Reading an antibody Fv against a NifU-family iron-sulfur assembly protein

The surface this antibody Fv covers is a mixed one: helices offer greasy side chains beside positively charged ones, and the flexible start of the chain lies along one edge. It belongs to a SUF system NifU family Fe-S cluster assembly protein from Microbacteriaceae, a family that helps cells build iron-sulfur clusters. Every structure and every binding outcome below is a model's prediction, not a laboratory finding.

Target sequence: MSGLDDLYRELILDHSRDPQGKGDPSAEAHSHHELNPSCGDEITMGATVDESGEIASLHWEGQGCSISMASASVMSDLLAGATRDDALARIDEFREMLRSRGSIEPSERLEDAAAFQGVAKYVMRIKCAMLGWVALEACLKESAAA

Starting antibody: VH: EVQLEQSGAELMKPGASVKISCKATGYDIISNFMEWIKQRPGHSLEWIGEILVIFDETYYNEKVKGKVTFTADASSNTAYMQLSSLTSEDSAVYYCARVDYDDTYWGQGTTLTVSS VL: DIELTQSPATLSVTPGDSVSLSCRASQSVSNYLHWYQQKSHESPRLLIKYASTLQSGIPSRFSGSGSGTDFTLSINSVETEDFGVYFCQQDDSWPVTFGGGTKLDIK

Predicted starting complex, target first:
């Protein structure tokens, strides 16, 4: 795949223009801030996991490139309402897809997030694509410790 | 077959502006990054920046902010770099390139000479 | 900015010699270090990507090693077509940076 596919291009564009899950993270039970120091992209993620182990709500805000924002939006759609353990597993699958640099077929469990496979060929953009996912991972791990 | 064909050599006077083109064949620039690199005679390569055409997002080396503007025309599959307020320090060969994990393609270079 | 320091600046050799070119980064770049060859009046040509992976179409006499801050490009049995300038380049962090180059000359 040579960069962004036409289908995935439209998906990423739509999410960058109308980001899902964007909102005030400070109202959530656990929040974490992540920064990409190379370009100044930053995201603060907030998440609340209920007693059944499901993500009851998540909200994030931040600023950055369209890839960072679209990735956080796609993640929000994918993982809202998932169990903590399933969300953590899918974060690992997303990370593995990006680390493969486009050599691995993405898990079907990634759904629309598979659109970011083409980004993995641009090493510096892996950090952009991972930013929100790393922030949510931190929230979910903290919630498990409680 | 991927190829990047740049516009021809330019001889310019100080204070002018110039626009260098990079026409791609064999792939669609809108879905990819385009890199721009400068090389002054006897010097190393200097990364100028990149454009992600789909979002019209440009990323410039801090050393060239205010000097350089990247644009692209998806319909002609051509990327552009404009340099403004030319000085002798802008005399160099300029390259466009597409670089990803699997493949690297460079344009042939465009020589810019800025002379009184 | 990550500074890449190449040594030596110039290396004079006879065809058939084996050589090693050094690149040192001012901070870790993991394995995001690449080697280019540039002959006079030509575009740079990628030789080695990600520290040690040989680019398709490059002769096997070229090899790369290292990680973190210290990297080496090796040319086993230099040929006359190998004379030119060699650059290392990192893309671990913005801005992308290149080393100052090593010129490989005929003795």
């Amino acid at each position: 795949m040579s960069g962004l596919d036409d289908l995935y291009r439209e998906l990423i564009l739509d999410h960058s223009r109308d980001p899902q899950g964007k909102g005030d993270p400070s109202a959530e039970a656990h929040s974490h801030h992540e920064l990409n120091p190379s370009c100044g992209d930053e995201i603060t993620m907030g998440a609340t996991v209920d007693e059944s182990g499901e993500i009851a709500s998540l909200h994030w805000e931040g600023q950055g490139c369209s890839i960072s924002m679209a990735s956080a939006s796609v993640m929000s759609d994918l993982l809202a309402g998932a169990t903590r353990d399933d969300a953590l597993a899918r974060i690992d699958e997303f990370r593995e897809m990006l680390r493969s640099r486009g050599s691995i077929e993405p898990s079907e469990r990634l759904e629309d997030a598979a659109a970011f496979q083409g980004v993995a060929k641009y090493v510096m953009r892996i950090k952009c694509a991972m930013l929100g996912w790393v922030a949510l991972e931190a929230c979910l791990k903290e919630s498990a410790a409680a | 077959e991927v190829q990047l064909e740049q516009s021809g050599a330019e001889l310019m006077k100080p204070g002018a502006s110039v626009k260098i083109s990079c026409k791609a064949t064999g792939y669609d620039i809108i879905s990819n990054f385009m890199e721009w690199i400068k090389q002054r005679p006897g010097h190393s390569l200097e990364w100028i920046g990149e454009i992600l055409v789909i979002f019209d997002e440009t990323y410039y080396n801090e050393k060239v902010k205010g000097k350089v503007t990247f644009t692209a025309d998806a319909s002609s599959n051509t990327a552009y770099m404009q340099l403004s307020s030319l000085t002798s320090e802008d005399s160099a060969v300029y390259y466009c390139a597409r670089v990803d994990y699997d493949d690297t393609y460079w344009g042939q270079g465009t020589t810019l000479t800025v002379s009184s | 900015d990550i500074e890449l320091t190449q040594s030596p600046a110039t290396l004079s050799v006879t065809p058939g010699d084996s050589v090693s070119l050094s690149c040192r980064a001012s901070q870790s770049v993991s394995n995001y270090l690449h080697w280019y060859q540039q002959k006079s009046h030509e575009s740079p040509r990628l030789l080695i990507k990600y520290a040690s992976t040989l680019q398709s179409g490059i002769p096997s006499r070229f090899s790369g090693s290292g990680s973190g801050t210290d990297f080496t490009l090796s040319i086993n049995s230099v040929e006359t077509e190998d004379f030119g300038v060699y650059f290392c380049q990192q893309d671990d962090s913005w801005p992308v940076t290149f080393g100052g180059g090593t010129k490989l000359d005929i003795k």

Numbering simply runs along each chain. H: marks the heavy chain, L: the light chain, and residues without a prefix belong to the target. In the starting model, H:Phe55 lies against Ile12, Leu13 and Ser66, the first CDRs of the heavy chain meet Ser2 and Leu4, and H:Glu50 forms a salt bridge with Arg125. The light chain sits over Arg101, Val123 and Met124. Each trial alters the incumbent, meaning the best design so far, and only an improved design replaces it.

Trial 1. The swaps are L:Y50F + L:S93T, in CDR-L2 and CDR-L3. Predicted binding is reduced, and the incumbent stays. L:Tyr50 had rested on Arg101 and Val123, while L:Ser93 made only glancing contact near Met124. The model settles on no dependable placement for the new pair, so the contacts offer no explanation for the loss.

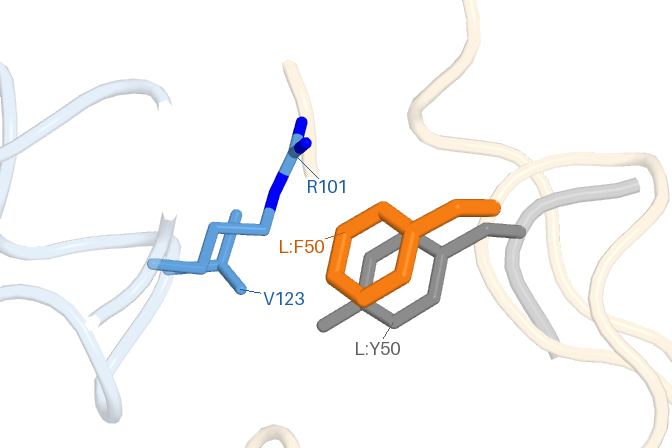
Close-up of L:Y50F with target residues Arg101 and Val123; the old side chain is gray, the new one orange and the target's residues blue. Each close-up shows one of several predicted models, with close polar atoms joined by dashes; some don't hold up in repeat predictions, and the text doesn't count them.

Trial 2. Here H:F55N in CDR-H2 joins L:Y50R in CDR-L2. Predicted binding is reduced, so neither swap is kept. H:Phe55 had covered Ile12, Leu13 and Ser66, and L:Tyr50 had touched Arg101 and Val123. The new complex has no trustworthy pose. A likely reason is that polar Asn suits the greasy Ile12 and Leu13 less well than Phe, though L:Y50R may share the blame.

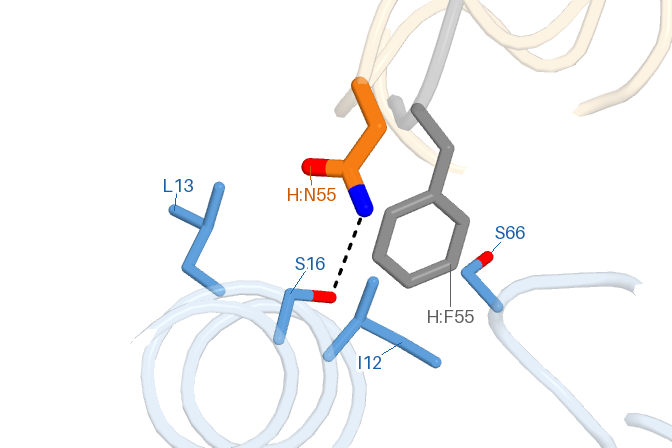
Close-up of H:F55N with target residues Ile12, Leu13, Ser16 and Ser66.

Trial 3. H:E57K in CDR-H2 is paired with L:V96S in CDR-L3. The result is reduced predicted binding, and the incumbent is unchanged. The side chain of H:Glu57 had hydrogen-bonded Ser66, both at its side chain and at its backbone; L:Val96 had only brushed Met124. With the swaps, the model cannot place the interface reliably. Losing the Glu57 bonds may matter, but the pair leaves this untested.

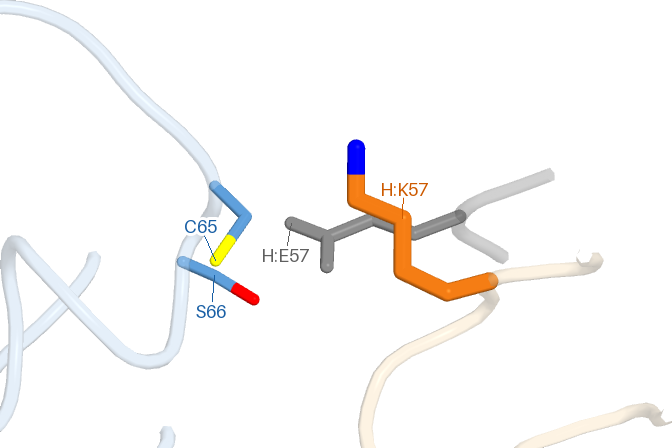
Close-up of H:E57K with target residues Cys65 and Ser66.

Trial 4. Two heavy-chain swaps, H:S31D + H:F55L, fall in CDR-H1 and CDR-H2. Predicted binding is reduced again, and both are dropped. H:Ser31 had bonded to Leu4 and Arg9, and H:Phe55 had filled the space by Ile12 and Leu13. No firm pose emerges for the variant. Leu is greasy too, but smaller and not aromatic, so it may cover this patch less fully.

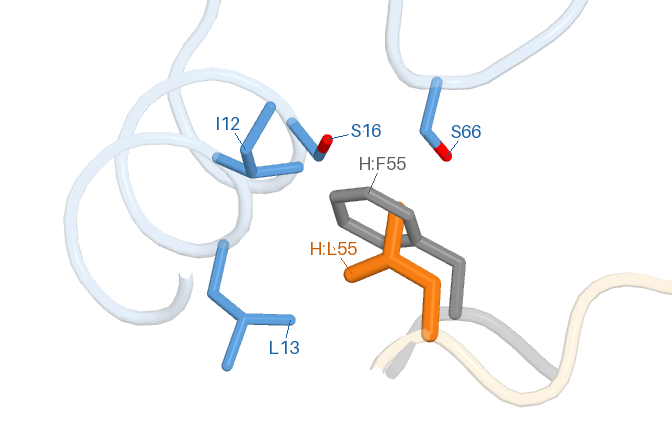
Close-up of H:F55L with target residues Ile12, Leu13, Ser16 and Ser66.

Trial 5. H:N32Y in CDR-H1 comes with H:I54P in CDR-H2. Predicted binding is greatly improved, and both swaps carry forward in a new incumbent. H:Asn32 had hydrogen-bonded the backbone of Ser2 and also Tyr122. H:Tyr32 instead bonds to Ser2 and the backbone of Gly3 while lying against both residues. H:Pro54 keeps the contact with Arg9 and adds Leu4, which H:Phe55 now also reaches. The larger Tyr probably covers more of the target's first residues, but the shares of the two swaps cannot be separated.

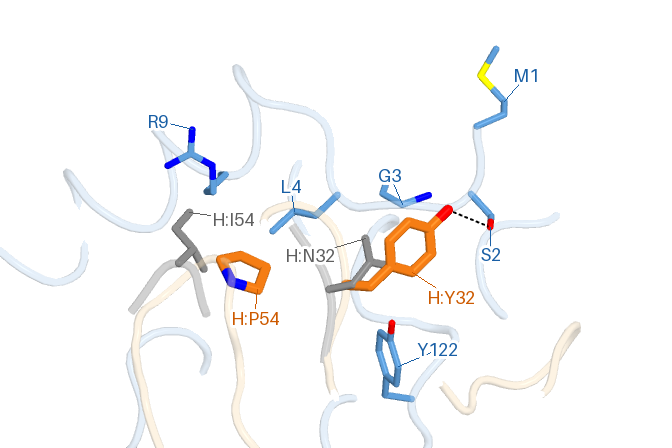
Close-up of H:N32Y + H:I54P with target residues Met1, Ser2, Gly3, Leu4, Arg9 and Tyr122.

Trial 6. The swaps are H:F33L in CDR-H1 and H:Y101H in CDR-H3. Predicted binding is reduced, and the incumbent holds. H:Leu33 still touches Tyr122, and its backbone gains a hydrogen bond there, but the contact of H:Phe33 with Arg125 is gone. H:His101 retains the listed contacts of H:Tyr101 with Arg101 and Lys121. The lost contact with Arg125 may contribute, since Leu is smaller than Phe.

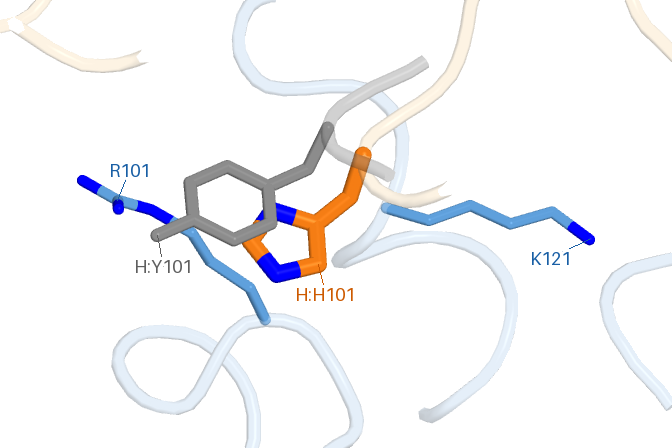
Close-up of H:Y101H with target residues Arg101 and Lys121.

Trial 7. H:S31D + H:Y32D places two acids side by side in CDR-H1. Predicted binding is reduced, and neither is kept. H:Ser31 had bonded to Leu4 and touched Gly3; H:Asp31 instead lies near Asp5 and Asp6. H:Asp32 gives up the Ser2 and Gly3 contacts of H:Tyr32 for a hydrogen bond to Tyr122. Repulsion between like negative charges is a plausible cause, and a new salt bridge from L:Asp92 to Lys127 does not make up for the loss.

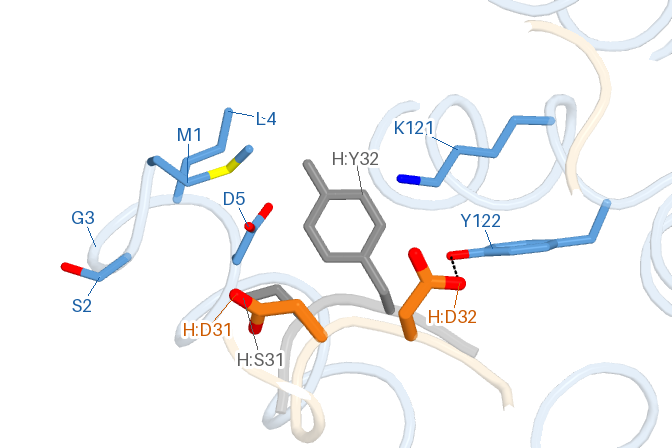
Close-up of H:S31D + H:Y32D with target residues Met1, Ser2, Gly3, Leu4, Asp5, Lys121 and Tyr122.

Trial 8. H:Y101F and H:D102K are neighbors in CDR-H3. Predicted binding is reduced, leaving the incumbent in place. H:Tyr101 had touched Arg101 and Lys121 and shared a backbone-to-backbone hydrogen bond with Lys121; H:Phe101 keeps only Arg101. Position H:102 has no steady contact before or after. The loosened hold on Lys121 may explain the drop, although a new positive charge nearby could also play a part.

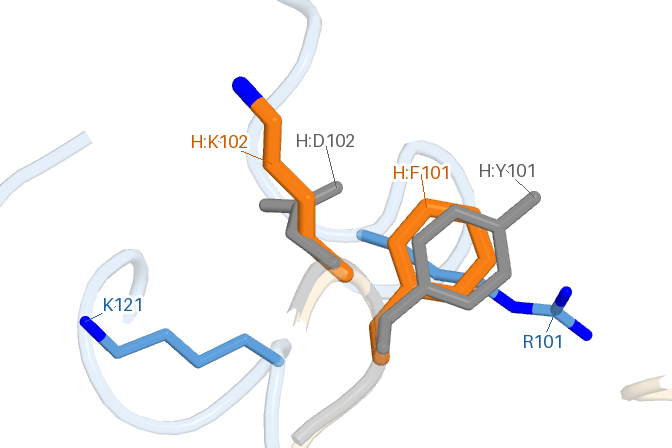
Close-up of H:Y101F + H:D102K with target residues Arg101 and Lys121.

Trial 9. Both swaps are in the light chain: L:Y32F in CDR-L1 and L:W94F in CDR-L3. Predicted binding is improved, and both are carried forward. L:Phe32 keeps its contact with Val123 but loses the hydrogen bond to Arg101. L:Phe94 holds on to Ser38 and Met124, adds Cys39 and Arg125, and gains a backbone-to-backbone bond with Ser38. Perhaps the smaller ring of Phe lets this loop settle closer, but the pair does not isolate that effect.

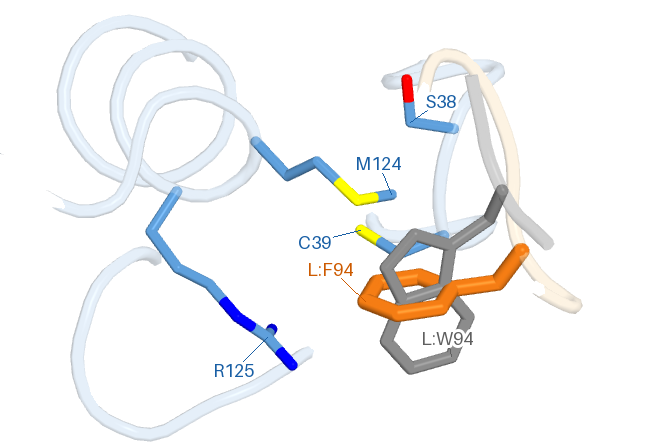
Close-up of L:W94F with target residues Ser38, Cys39, Met124 and Arg125.

Trial 10. L:F32V in CDR-L1 is tried with L:V96Y in CDR-L3. Predicted binding is improved once more, and the incumbent now includes both. L:Val32 hardly reaches Val123, whereas L:Tyr96 lies on Met124, where L:Val96 had no lasting contact. L:Asp91 lets go of Met124 and L:Phe94 of Arg125. The broad aromatic side chain of Tyr against greasy Met124 is the likelier source of the gain, by inference only.

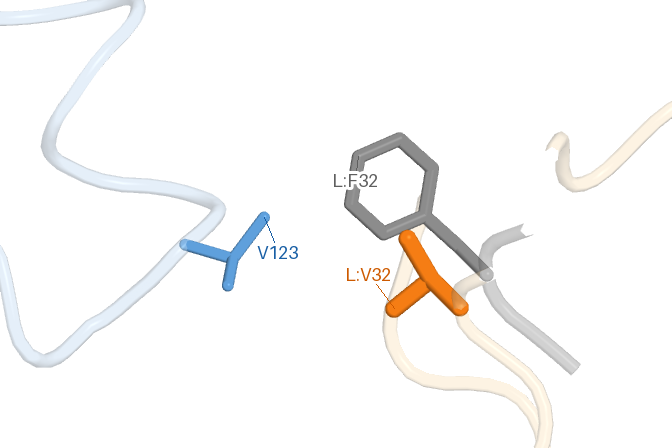
Close-up of L:F32V with target residue Val123.

Trial 11. H:Y32N + H:P54I returns two positions to their starting residues. Predicted binding is greatly reduced, and the incumbent keeps Tyr and Pro. H:Asn32 bonds to Tyr122 but gives up Ser2, Gly3 and Lys121. H:Ile54 trades Leu4 for Leu13, and H:Phe55 also loses Leu4. Weaker cover over the target's first residues fits the result, and the pair again matters as a pair.

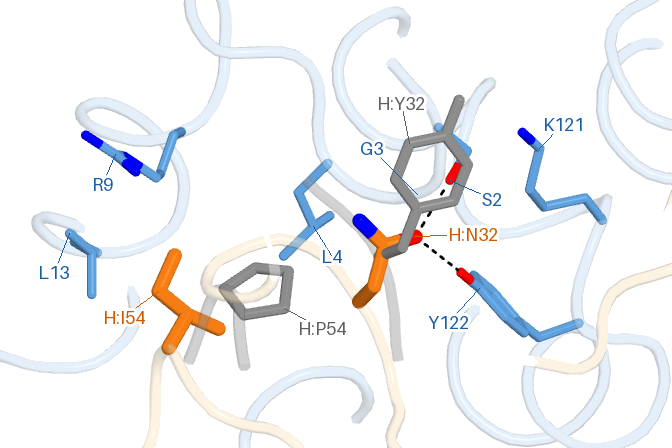
Close-up of H:Y32N + H:P54I with target residues Ser2, Gly3, Leu4, Arg9, Leu13, Lys121 and Tyr122.

Trial 12. H:E57L in CDR-H2 accompanies H:Y101R in CDR-H3. Predicted binding is greatly reduced, and both are discarded. H:Glu57 had bonded to Ser66, and H:Tyr101 had covered Arg101 and Lys121. The model finds no pose worth trusting. Leu cannot replace the side-chain hydrogen bonds of Glu, and Arg brings positive charge toward two positive target residues; either could be at work.

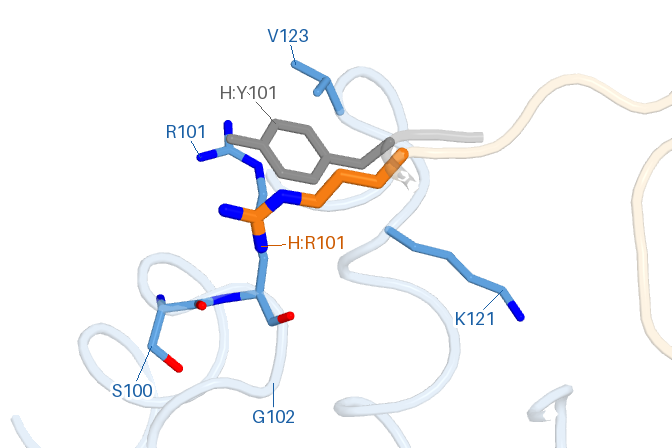
Close-up of H:Y101R, laid onto the earlier design's pose, with target residues Ser100, Arg101, Gly102, Lys121 and Val123.

Trial 13. H:F33Q in CDR-H1 and H:F55I in CDR-H2 each replace a Phe. Predicted binding is greatly reduced, so the incumbent stays. H:Gln33 keeps Tyr122 but loses Arg125. H:Phe55 had spread over Leu4, Arg9, Ile12, Leu13, Ser66 and Ile67, while H:Ile55 touches only Arg9 and Ile12. The smaller Ile probably leaves part of the greasy patch uncovered, with an unknown share due to H:F33Q.

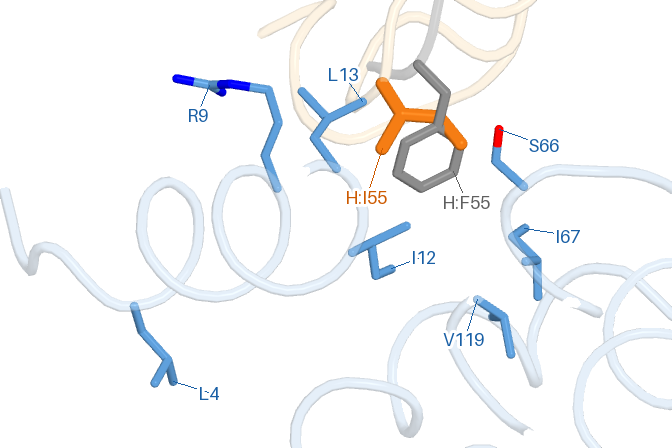
Close-up of H:F55I with target residues Leu4, Arg9, Ile12, Leu13, Ser66, Ile67 and Val119.

Trial 14. H:F55R in CDR-H2 is combined with L:Y96M in CDR-L3. Predicted binding is greatly reduced, and neither is retained. The swaps remove H:Phe55 from its broad patch and L:Tyr96 from Met124, and the modelled complex becomes too uncertain to read. A charged Arg is a poor match for Ile12, Leu13 and Ile67, and it would approach positive Arg9, which may account for much of the loss.

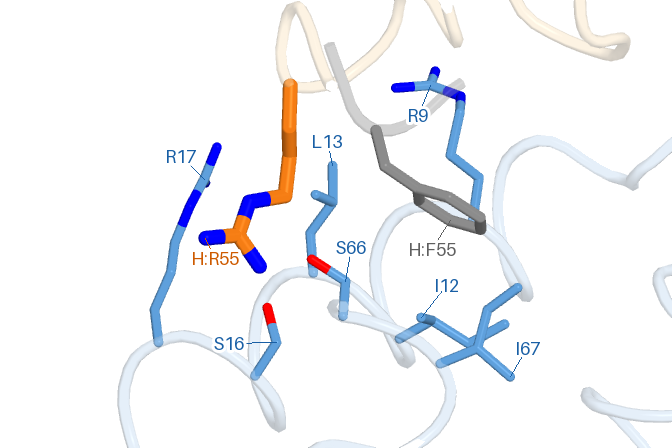
Close-up of H:F55R, laid onto the earlier design's pose, with target residues Arg9, Ile12, Leu13, Ser16, Arg17, Ser66 and Ile67.

Trial 15. H:F55L in CDR-H2 appears with H:Y105W in CDR-H3. Predicted binding is greatly reduced, and the incumbent is unchanged. H:Leu55 touches only Leu13 and Ile67. Position H:105 has no steady target contact with either residue. H:Ser31 and H:Tyr32 also lose hydrogen bonds to the backbone of Leu4 and Gly3, despite a new salt bridge between H:Asp102 and Lys121. The reduced reach of Leu is a reasonable explanation, not a proven one.

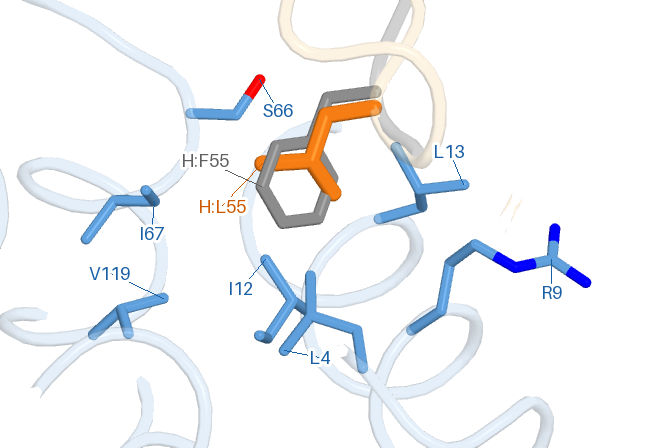
Close-up of H:F55L with target residues Leu4, Arg9, Ile12, Leu13, Ser66, Ile67 and Val119.

Trial 16. H:Y32T + H:F55S shrinks one residue in CDR-H1 and one in CDR-H2. Predicted binding is greatly reduced, and both are rejected. H:Tyr32 had covered Ser2, Gly3 and Lys121, and H:Phe55 the greasy patch around Leu13. The model offers no reliable arrangement afterward. Two small polar side chains probably cannot cover what two aromatic ones did.

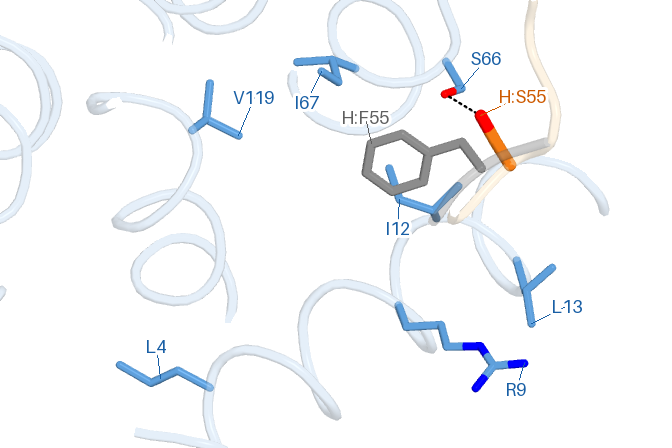
Close-up of H:F55S with target residues Leu4, Arg9, Ile12, Leu13, Ser66, Ile67 and Val119.

The overall best is the design from trial 10. It differs from the start by H:N32Y + H:I54P + L:Y32V + L:W94F + L:V96Y, and its predicted binding is greatly improved over the start.

Final antibody: VH: EVQLEQSGAELMKPGASVKISCKATGYDIISYFMEWIKQRPGHSLEWIGEILVPFDETYYNEKVKGKVTFTADASSNTAYMQLSSLTSEDSAVYYCARVDYDDTYWGQGTTLTVSS VL: DIELTQSPATLSVTPGDSVSLSCRASQSVSNVLHWYQQKSHESPRLLIKYASTLQSGIPSRFSGSGSGTDFTLSINSVETEDFGVYFCQQDDSFPYTFGGGTKLDIK

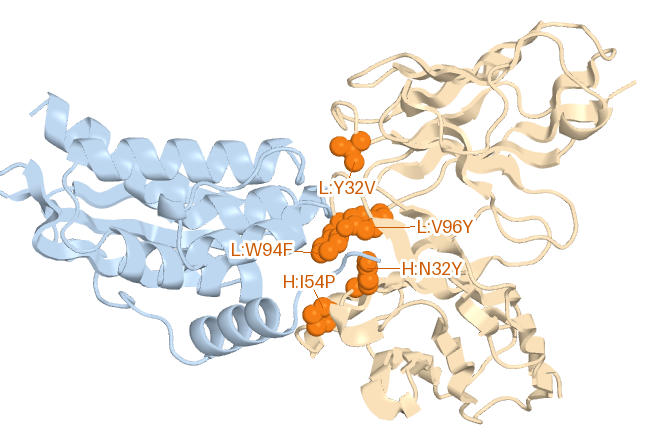
The whole final complex, with the target pale blue, the binder pale orange and the side chains that differ from the start shown as orange spheres.

What does this target want from a binder? The predictions favor a large aromatic anchor at H:55, where Phe covers Leu4, Ile12, Leu13 and Ile67. Asn, Ser, Arg, Leu and Ile all accompany reduced predicted binding there, though always beside another swap. They also favor Tyr at H:32 with Pro at H:54 over the target's first residues, a pairing supported by both its introduction and its reversal, but never split.

Around that core, the predictions favor keeping Phe at H:33 beside Tyr122 and Arg125, Glu at H:57 for Ser66, and Tyr at H:101 by Arg101 and Lys121. In the light chain they favor Phe at L:94 and Tyr at L:96 near Met124, while L:32 seems able to shrink. Each of these readings rests on paired swaps and stays provisional.

The things to avoid follow from the surface: acids at H:31 and H:32 near Asp5 and Asp6, added positive charge facing Arg9, Arg101 or Lys121, and small or polar replacements over the greasy patch.